# Nanobody substitutions against a DUF302 domain-containing protein

Target, a DUF302 domain-containing protein: MKYGILKETEYEFEEAIIKLNAELQKEGFGILMRIDLDEKFKAKLGIDFKKYTILGACNPKNAHKAILAEENVGLFLPCNVIVYEKGEKTVVAAIKPTIAMSSTENDAVYEIAKEIEESLKRAINSL

Starting nanobody, numbered sequentially along the chain: QVQLQESGGGLVQAGGSLRLSCAASGTILSRMFVGWYRQAPGKERELVAGIFSSGSTFYADSVKSRFTISRDNAKNTVYLQMNSLKPEDTAVYYCAAFHEKDLETQYWGQGTQVTVSS

In silico complex, binder last:
């Protein structure tokens, strides 16, 4: 996928989130935000939807460096990671920071984005 | 203040059994996810078993059918029954707990050593 790092897993939905959190922590990420969109759709619209969660993952050292290089980069933070049910599988996908932050046209930001992206790839691929 | 205390580790011969306990104060484990993790020397920490507030459980492939996670709500304690132990199960075992909607705040025990001799 051009804008994301995607993996289909055989894990159940909540198990995938726990395992993803463990792998992200090895790379220095914390999960700062969790939005359960299926619950929001039910509460706000009365619509039943498949399990779909948006997580905000942050490596504070890299976030700090990125903001020092470009104050407005916070528009792209934290890194979104989505988890959703697909049949009997659970899909996990992380944003590619090199794609998300490309519009900054800032070389220092791009180098930081590459580092973040390699960390996300390692975490996702270890699932 | 939340505290988790592991116990039940020790030395056991291959094929033997141990039961680890994770007792909590300052929180109610039946409302949280509780996981058992292990770390062998020179290895990364590994999630081996988990129990959700719902009572649903999961296991790493390396321990399936040999390990059982369970919860005693009256004692505010989570257990890991480890059967058919192998030398490769040798590690420090940690329990960790967190609310399933708040992944940032995690509570960890200090760990208990499990050593499986051949």
């Amino acid at each position: 996928m051009k804008y994301g790092i995607l993996k289909e897993t055989e894990y159940e939905f909540e198990e995938a989130i726990i395992k993803l959190n463990a792998e992200l922590q090895k790379e220095g990420f914390g999960i700062l935000m969790r939005i359960d969109l299926d619950e929001k759709f039910k509460a706000k619209l009365g619509i039943d939807f498949k399990k779909y969660t948006i997580l905000g993952a942050c490596n504070p050292k890299n976030a700090h460096k990125a903001i020092l290089a470009e104050e407005n980069v916070g528009l792209f933070l934290p890194c979104n990671v989505i988890v959703y049910e697909k049949g009997e599988k659970t899909v996990v996908a992380a944003i590619k920071p090199t794609i998300a932050m490309s519009s900054t046209e800032n070389d220092a930001v791009y180098e930081i984005a590459k580092e973040i992206e390699e960390s996300l790839k390692r975490a996702i691929n270890s699932l | 203040q939340v505290q988790l205390q592991e116990s039940g580790g020790g030395l056991v011969q291959a094929g033997g059994s141990l039961r680890l306990s994770c007792a909590a104060s300052g929180t109610i484990l039946s409302r949280m996810f509780v996981g058992w993790y292990r770390q062998a020397p020179g290895k990364e920490r590994e999630l081996v078993a988990g129990i959700f507030s719902s009572g649903s459980t999961f296991y790493a492939d390396s321990v399936k059918s040999r390990f059982t996670i369970s919860r005693d709500n009256a004692k505010n304690t989570v257990y890991l029954q480890m059967n058919s132990l192998k030398p490769e199960d040798t590690a420090v075992y940690y329990c960790a707990a967190f609310h399933e909607k708040d992944l940032e705040t995690q509570y960890w025990g200090q760990g208990t050593q499990v050593t499986v001799s051949s």

All structures and effects described here are model predictions, and none has been checked by experiment.

## 1. p.Phe52Leu and p.Glu104Asp

The first mutant combined p.Phe52Leu in CDR2 with p.Glu104Asp in CDR3, and its predicted binding was much stronger than that of the starting design. The nanobody's Phe52 had rested against Glu14 and Ile18 on a target helix, whereas the smaller leucine reached only Glu14. Asp104 kept the glutamate's contact with Leu32 in a target strand and added a backbone-to-backbone hydrogen bond with the neighboring Ile31. Elsewhere, framework Glu44 lost its salt bridge to the target's Lys26.

The new hydrogen bond may have anchored CDR3 to the strand, but neither substitution was tried alone, so the credit belonged to the pair. This mutant became the current lead.

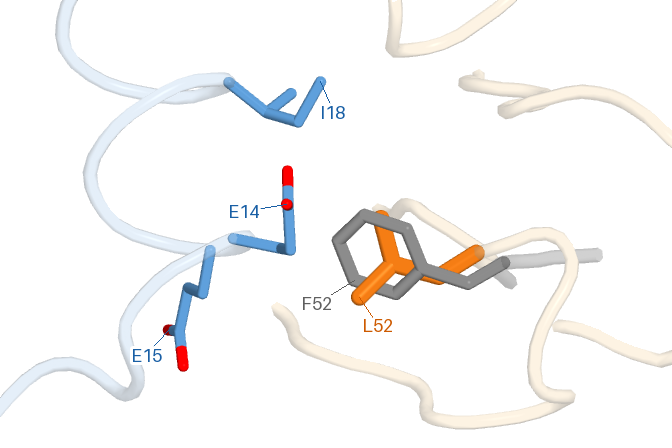
Close-up of p.Phe52Leu, with the old side chain in gray, the new one in orange, and target residues Glu14, Glu15 and Ile18 in blue. Each close-up shows one of several predicted models, with close polar atoms joined by dashes; only those that persist from model to model count as bonds in the text.

## 2. p.Phe33Leu

In CDR1, p.Phe33Leu was predicted to be very harmful relative to the current lead. Phe33 had lain against the target's Ile18, a hydrophobic side chain on the helix. With leucine, the nanobody could not be placed reliably on the target, so there were no new contacts to compare. Leucine is also hydrophobic, which suggested that the size or flat shape of the ring mattered. Phe33 was kept.

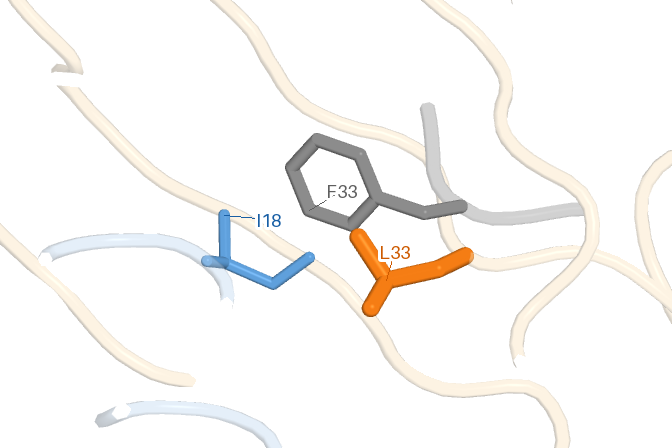
Close-up of p.Phe33Leu with target residue Ile18.

## 3. p.Leu52Phe and p.Glu100Thr

Pairing the CDR2 reversion p.Leu52Phe with p.Glu100Thr in CDR3 left predicted binding about unchanged. The restored phenylalanine again touched the target's Ile18 as well as Glu14, and Thr100 preserved the backbone hydrogen bond to the target's Arg34. Framework Leu47 also came up against Ile18 and Lys19 on the helix.

The extra packing brought no net benefit, although opposing effects of the substitutions could have cancelled. Neither was carried forward.

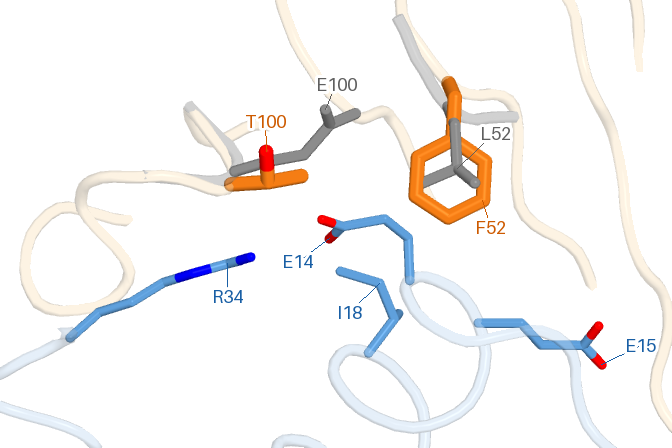
Close-up of p.Leu52Phe and p.Glu100Thr with target residues Glu14, Glu15, Ile18 and Arg34.

## 4. p.Phe33Trp

With p.Phe33Trp in CDR1, predicted binding was far weaker than for the current lead. Where phenylalanine had met the target's Ile18, tryptophan gave no dependable model of the complex. Aromatic character was therefore not enough. Taken with the leucine result, this suggested a space closely matched to a phenyl ring, and the substitution was dropped.

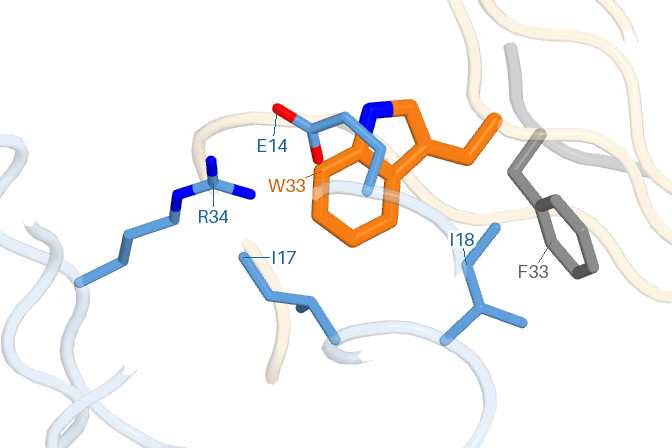
Close-up of p.Phe33Trp with target residues Glu14, Ile17, Ile18 and Arg34.

## 5. p.Asp104Ile

The CDR3 substitution p.Asp104Ile was predicted to be strongly harmful. Isoleucine still contacted the target's Leu32, but the backbone hydrogen bond to Ile31 was gone. A hydrophobic side chain might seem a natural partner for leucine, yet its branched bulk may have shifted the loop out of line with the strand. The current lead retained Asp104.

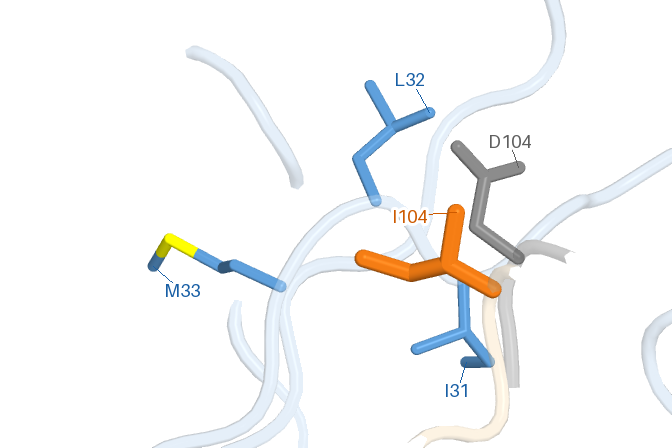
Close-up of p.Asp104Ile with target residues Ile31, Leu32 and Met33.

## 6. p.Glu100Gln

Replacing the CDR3 glutamate with its amide, p.Glu100Gln, was predicted to be helpful. Both residues made the same backbone hydrogen bond to the target's Arg34, so the contacts did not explain the gain.

Glutamine keeps roughly the shape of glutamate without the charge, which may have eased repulsion from the target's nearby Glu14. Threonine, also uncharged, had brought no gain in mutant 3, but it is shorter and came with another substitution. The Gln100 mutant became the current lead.

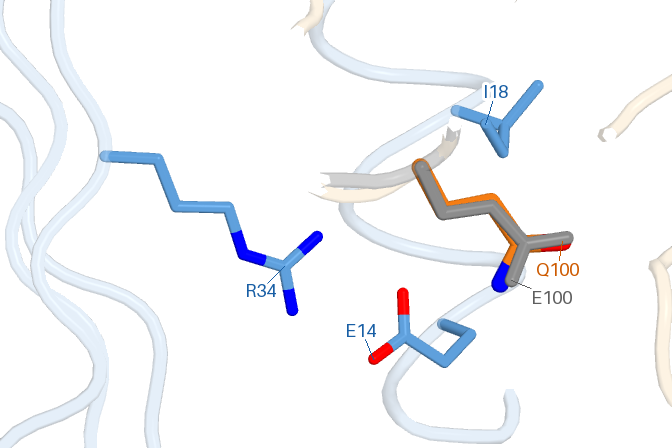
Close-up of p.Glu100Gln with target residues Glu14, Ile18 and Arg34.

## 7. p.Phe58Gln

Predicted binding became much weaker with p.Phe58Gln in CDR2. Phe58 had spanned Glu15, Ile18 and Lys19 on the target helix, and the glutamine mutant had no convincing binding position. Although glutamate and lysine have charged tips, their stems are nonpolar and can form a hydrophobic surface together with isoleucine. A flexible amide probably covered that surface poorly. The current lead stood.

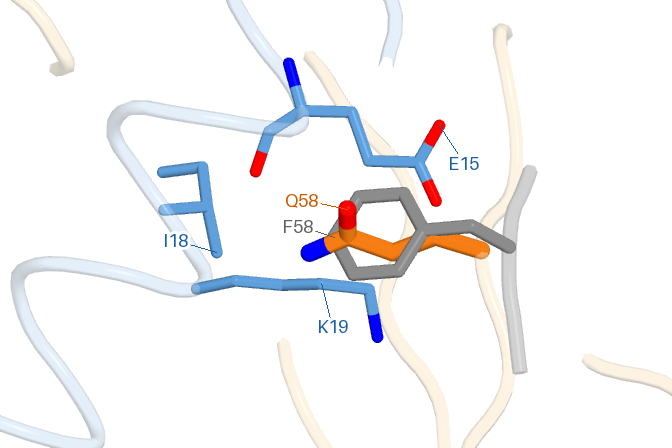
Close-up of p.Phe58Gln with target residues Glu15, Ile18 and Lys19.

## 8. p.Asp104Trp

The mutant carrying p.Asp104Trp in CDR3 had weaker predicted binding than the current lead. Tryptophan touched the target's Met33 in addition to Leu32, and the nanobody's Leu103 gained a contact with the target's Ile17. As with isoleucine, however, the backbone hydrogen bond to Ile31 disappeared. The added packing may have offset part of that loss, since the penalty was milder, but the substitution was not kept.

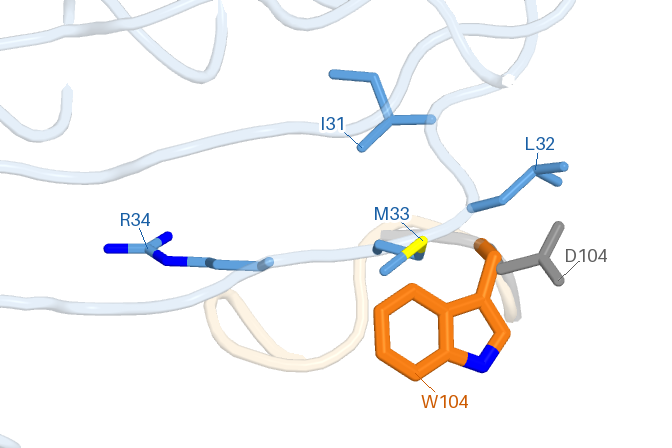
Close-up of p.Asp104Trp with target residues Ile31, Leu32, Met33 and Arg34.

## 9. p.Phe58Leu and p.Asp104Gly

Together, p.Phe58Leu in CDR2 and p.Asp104Gly in CDR3 were predicted to be very harmful. Leu58 still met the target's Glu15 and Ile18 but no longer reached Lys19. Gly104 held the backbone hydrogen bond to Ile31 but, having no side chain, gave up the contact with Leu32. The nanobody's Leu103 newly touched the target's Asn21.

Each substitution removed packing, and glycine may also have loosened the loop, so the loss could not be assigned to either. Keeping the Ile31 bond was not enough to protect this mutant, and both substitutions were discarded.

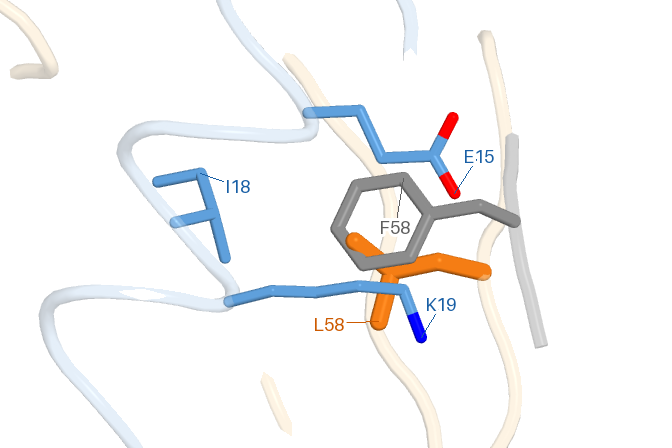
Close-up of p.Phe58Leu with target residues Glu15, Ile18 and Lys19.

## 10. p.Asp104Pro

Introducing p.Asp104Pro into CDR3 gave far weaker predicted binding. Proline stayed in contact with the target's Leu32 but lacked the hydrogen bond to Ile31. Its ring restricts the backbone and leaves no amide hydrogen to donate, either of which could have prevented pairing with the strand. Aspartate remained in place.

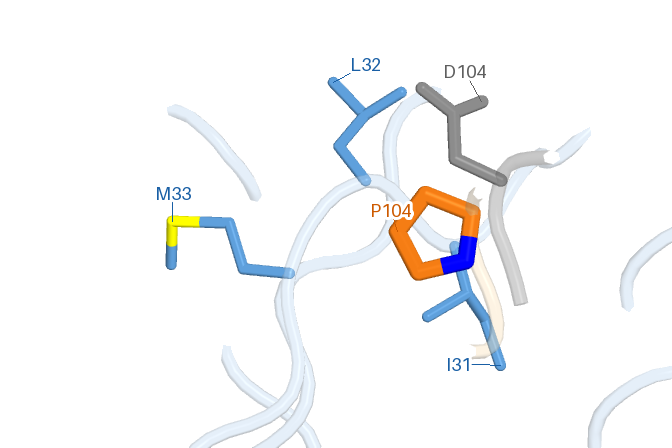
Close-up of p.Asp104Pro with target residues Ile31, Leu32 and Met33.

## 11. p.Phe33Ile

In CDR1, p.Phe33Ile was predicted to be highly harmful. Isoleucine maintained the contact with the target's Ile18. In addition, the nanobody's Tyr59 formed a backbone hydrogen bond to the target's Lys19, and Gln100 both touched and hydrogen-bonded to the target's Glu14.

These gains did not account for the outcome. A branched aliphatic side chain may simply have filled the space less well than the flat ring, as with leucine. The current lead kept Phe33.

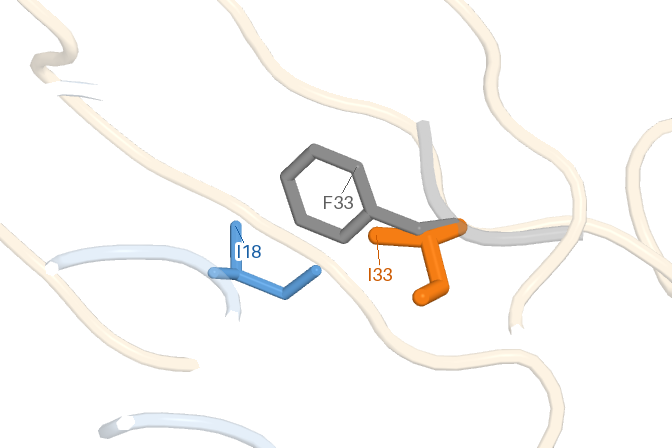
Close-up of p.Phe33Ile with target residue Ile18.

## 12. p.Ser54Asn

The CDR2 substitution p.Ser54Asn was predicted to be harmless, with no clear benefit. Neither serine nor asparagine made a persistent contact with the target. Exchanging small polar residues away from the binding surface would be expected to matter little, and Ser54 stayed.

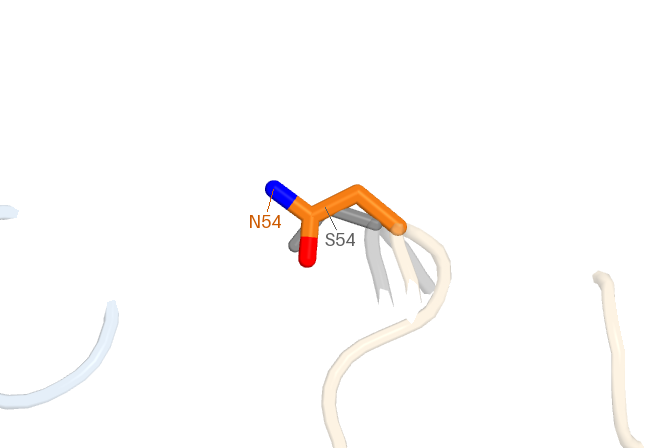
Close-up of p.Ser54Asn, with no target residue near enough to be drawn.

## 13. p.Phe33Leu and p.Phe58Tyr

Predicted binding was much weaker when p.Phe33Leu in CDR1 was combined with p.Phe58Tyr in CDR2. Both phenylalanines had touched the target's Ile18, with Phe58 also covering Glu15 and Lys19, and the mutant could not be positioned with confidence. Leu33 alone had done the same in mutant 2, so the result said little about tyrosine at position 58. Neither substitution was adopted.

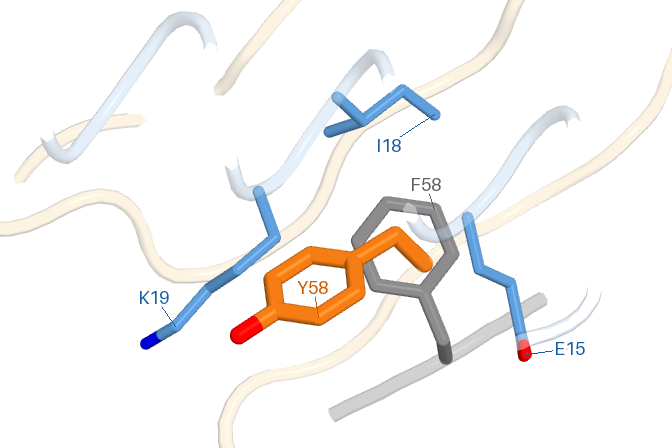
Close-up of p.Phe58Tyr with target residues Glu15, Ile18 and Lys19.

## 14. p.Phe58Asn

On its own, p.Phe58Asn in CDR2 was predicted to be severely harmful. The ring that had covered the target's Glu15, Ile18 and Lys19 gave way to a short amide, and no reliable complex emerged. This matched the glutamine result and supported the inference that the site needed a broad nonpolar face. The current lead was unchanged.

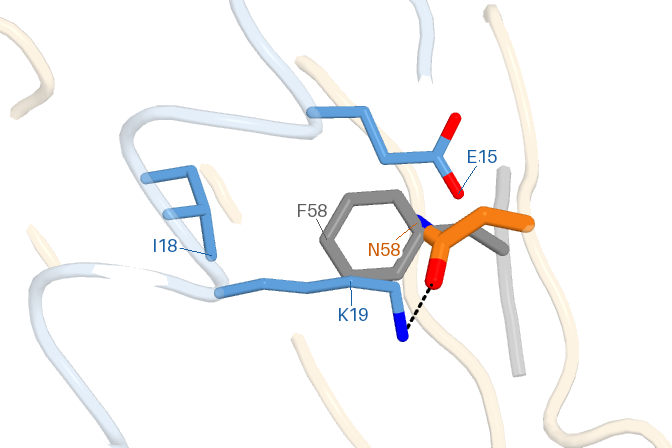
Close-up of p.Phe58Asn with target residues Glu15, Ile18 and Lys19.

## 15. p.Leu103Ile

With p.Leu103Ile in CDR3, predicted binding was stronger than for the current lead. Leucine had rested on the target's Ile31, and isoleucine kept that contact while also reaching Asn21 on the helix. The isomers are equal in size but branch differently, so the gain probably came from a closer fit between helix and strand. This substitution was carried forward.

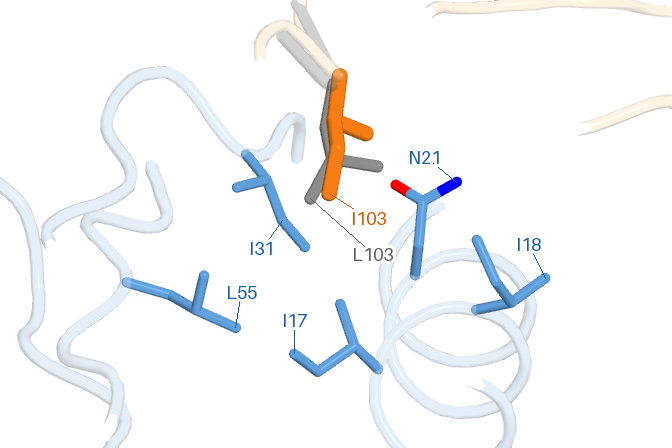
Close-up of p.Leu103Ile with target residues Ile17, Ile18, Asn21, Ile31 and Leu55.

## The resulting design

Mutant 15 was the best overall, carrying p.Phe52Leu, p.Glu100Gln, p.Leu103Ile and p.Glu104Asp. Its interface was modelled with confidence, and its predicted binding was much stronger than that of the starting design.

Final sequence: QVQLQESGGGLVQAGGSLRLSCAASGTILSRMFVGWYRQAPGKERELVAGILSSGSTFYADSVKSRFTISRDNAKNTVYLQMNSLKPEDTAVYYCAAFHQKDIDTQYWGQGTQVTVSS

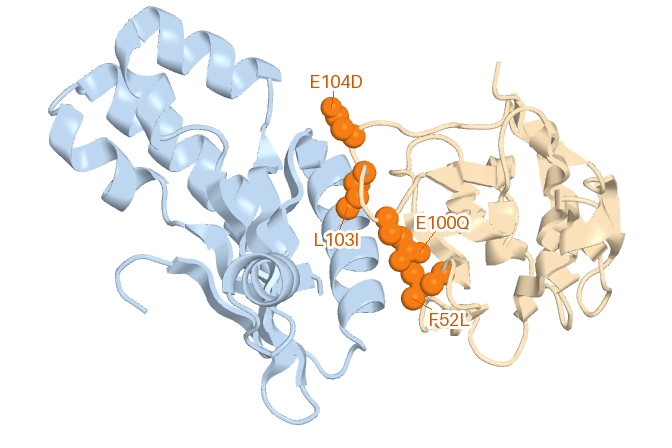
The whole final complex, with the target in pale blue, the nanobody in pale orange, and side chains that differ from the start as orange spheres.

## What this target wants from a binder

The predictions favored hydrophobic cover around the target's Ile18, supplied by the nanobody's Phe33, Phe58 and Phe98. Along the target strand, they favored a CDR3 with uncharged Gln100 bonded through the backbone to Arg34, branched Ile103 against Asn21 and Ile31, and short Asp104 combining contact with Leu32 and a backbone bond to Ile31.

Like Phe98, several other contacting residues were never varied, so their importance was untested. Lys101 formed salt bridges with the target's Asp36 and Glu39 despite lying near the like-charged Arg34, and Gln106 hydrogen-bonded to Gln25. Framework Glu44 and Leu47 touched the target's Lys26 and Ala22, respectively. Positions 52 and 54 appeared more tolerant of change.

The predictions argued against leucine, isoleucine or tryptophan at position 33, amides at position 58, and bulky hydrophobic residues or proline at position 104. They favored conservative CDR3 changes that left Phe33, Phe58 and the backbone bond to the target's Ile31 intact.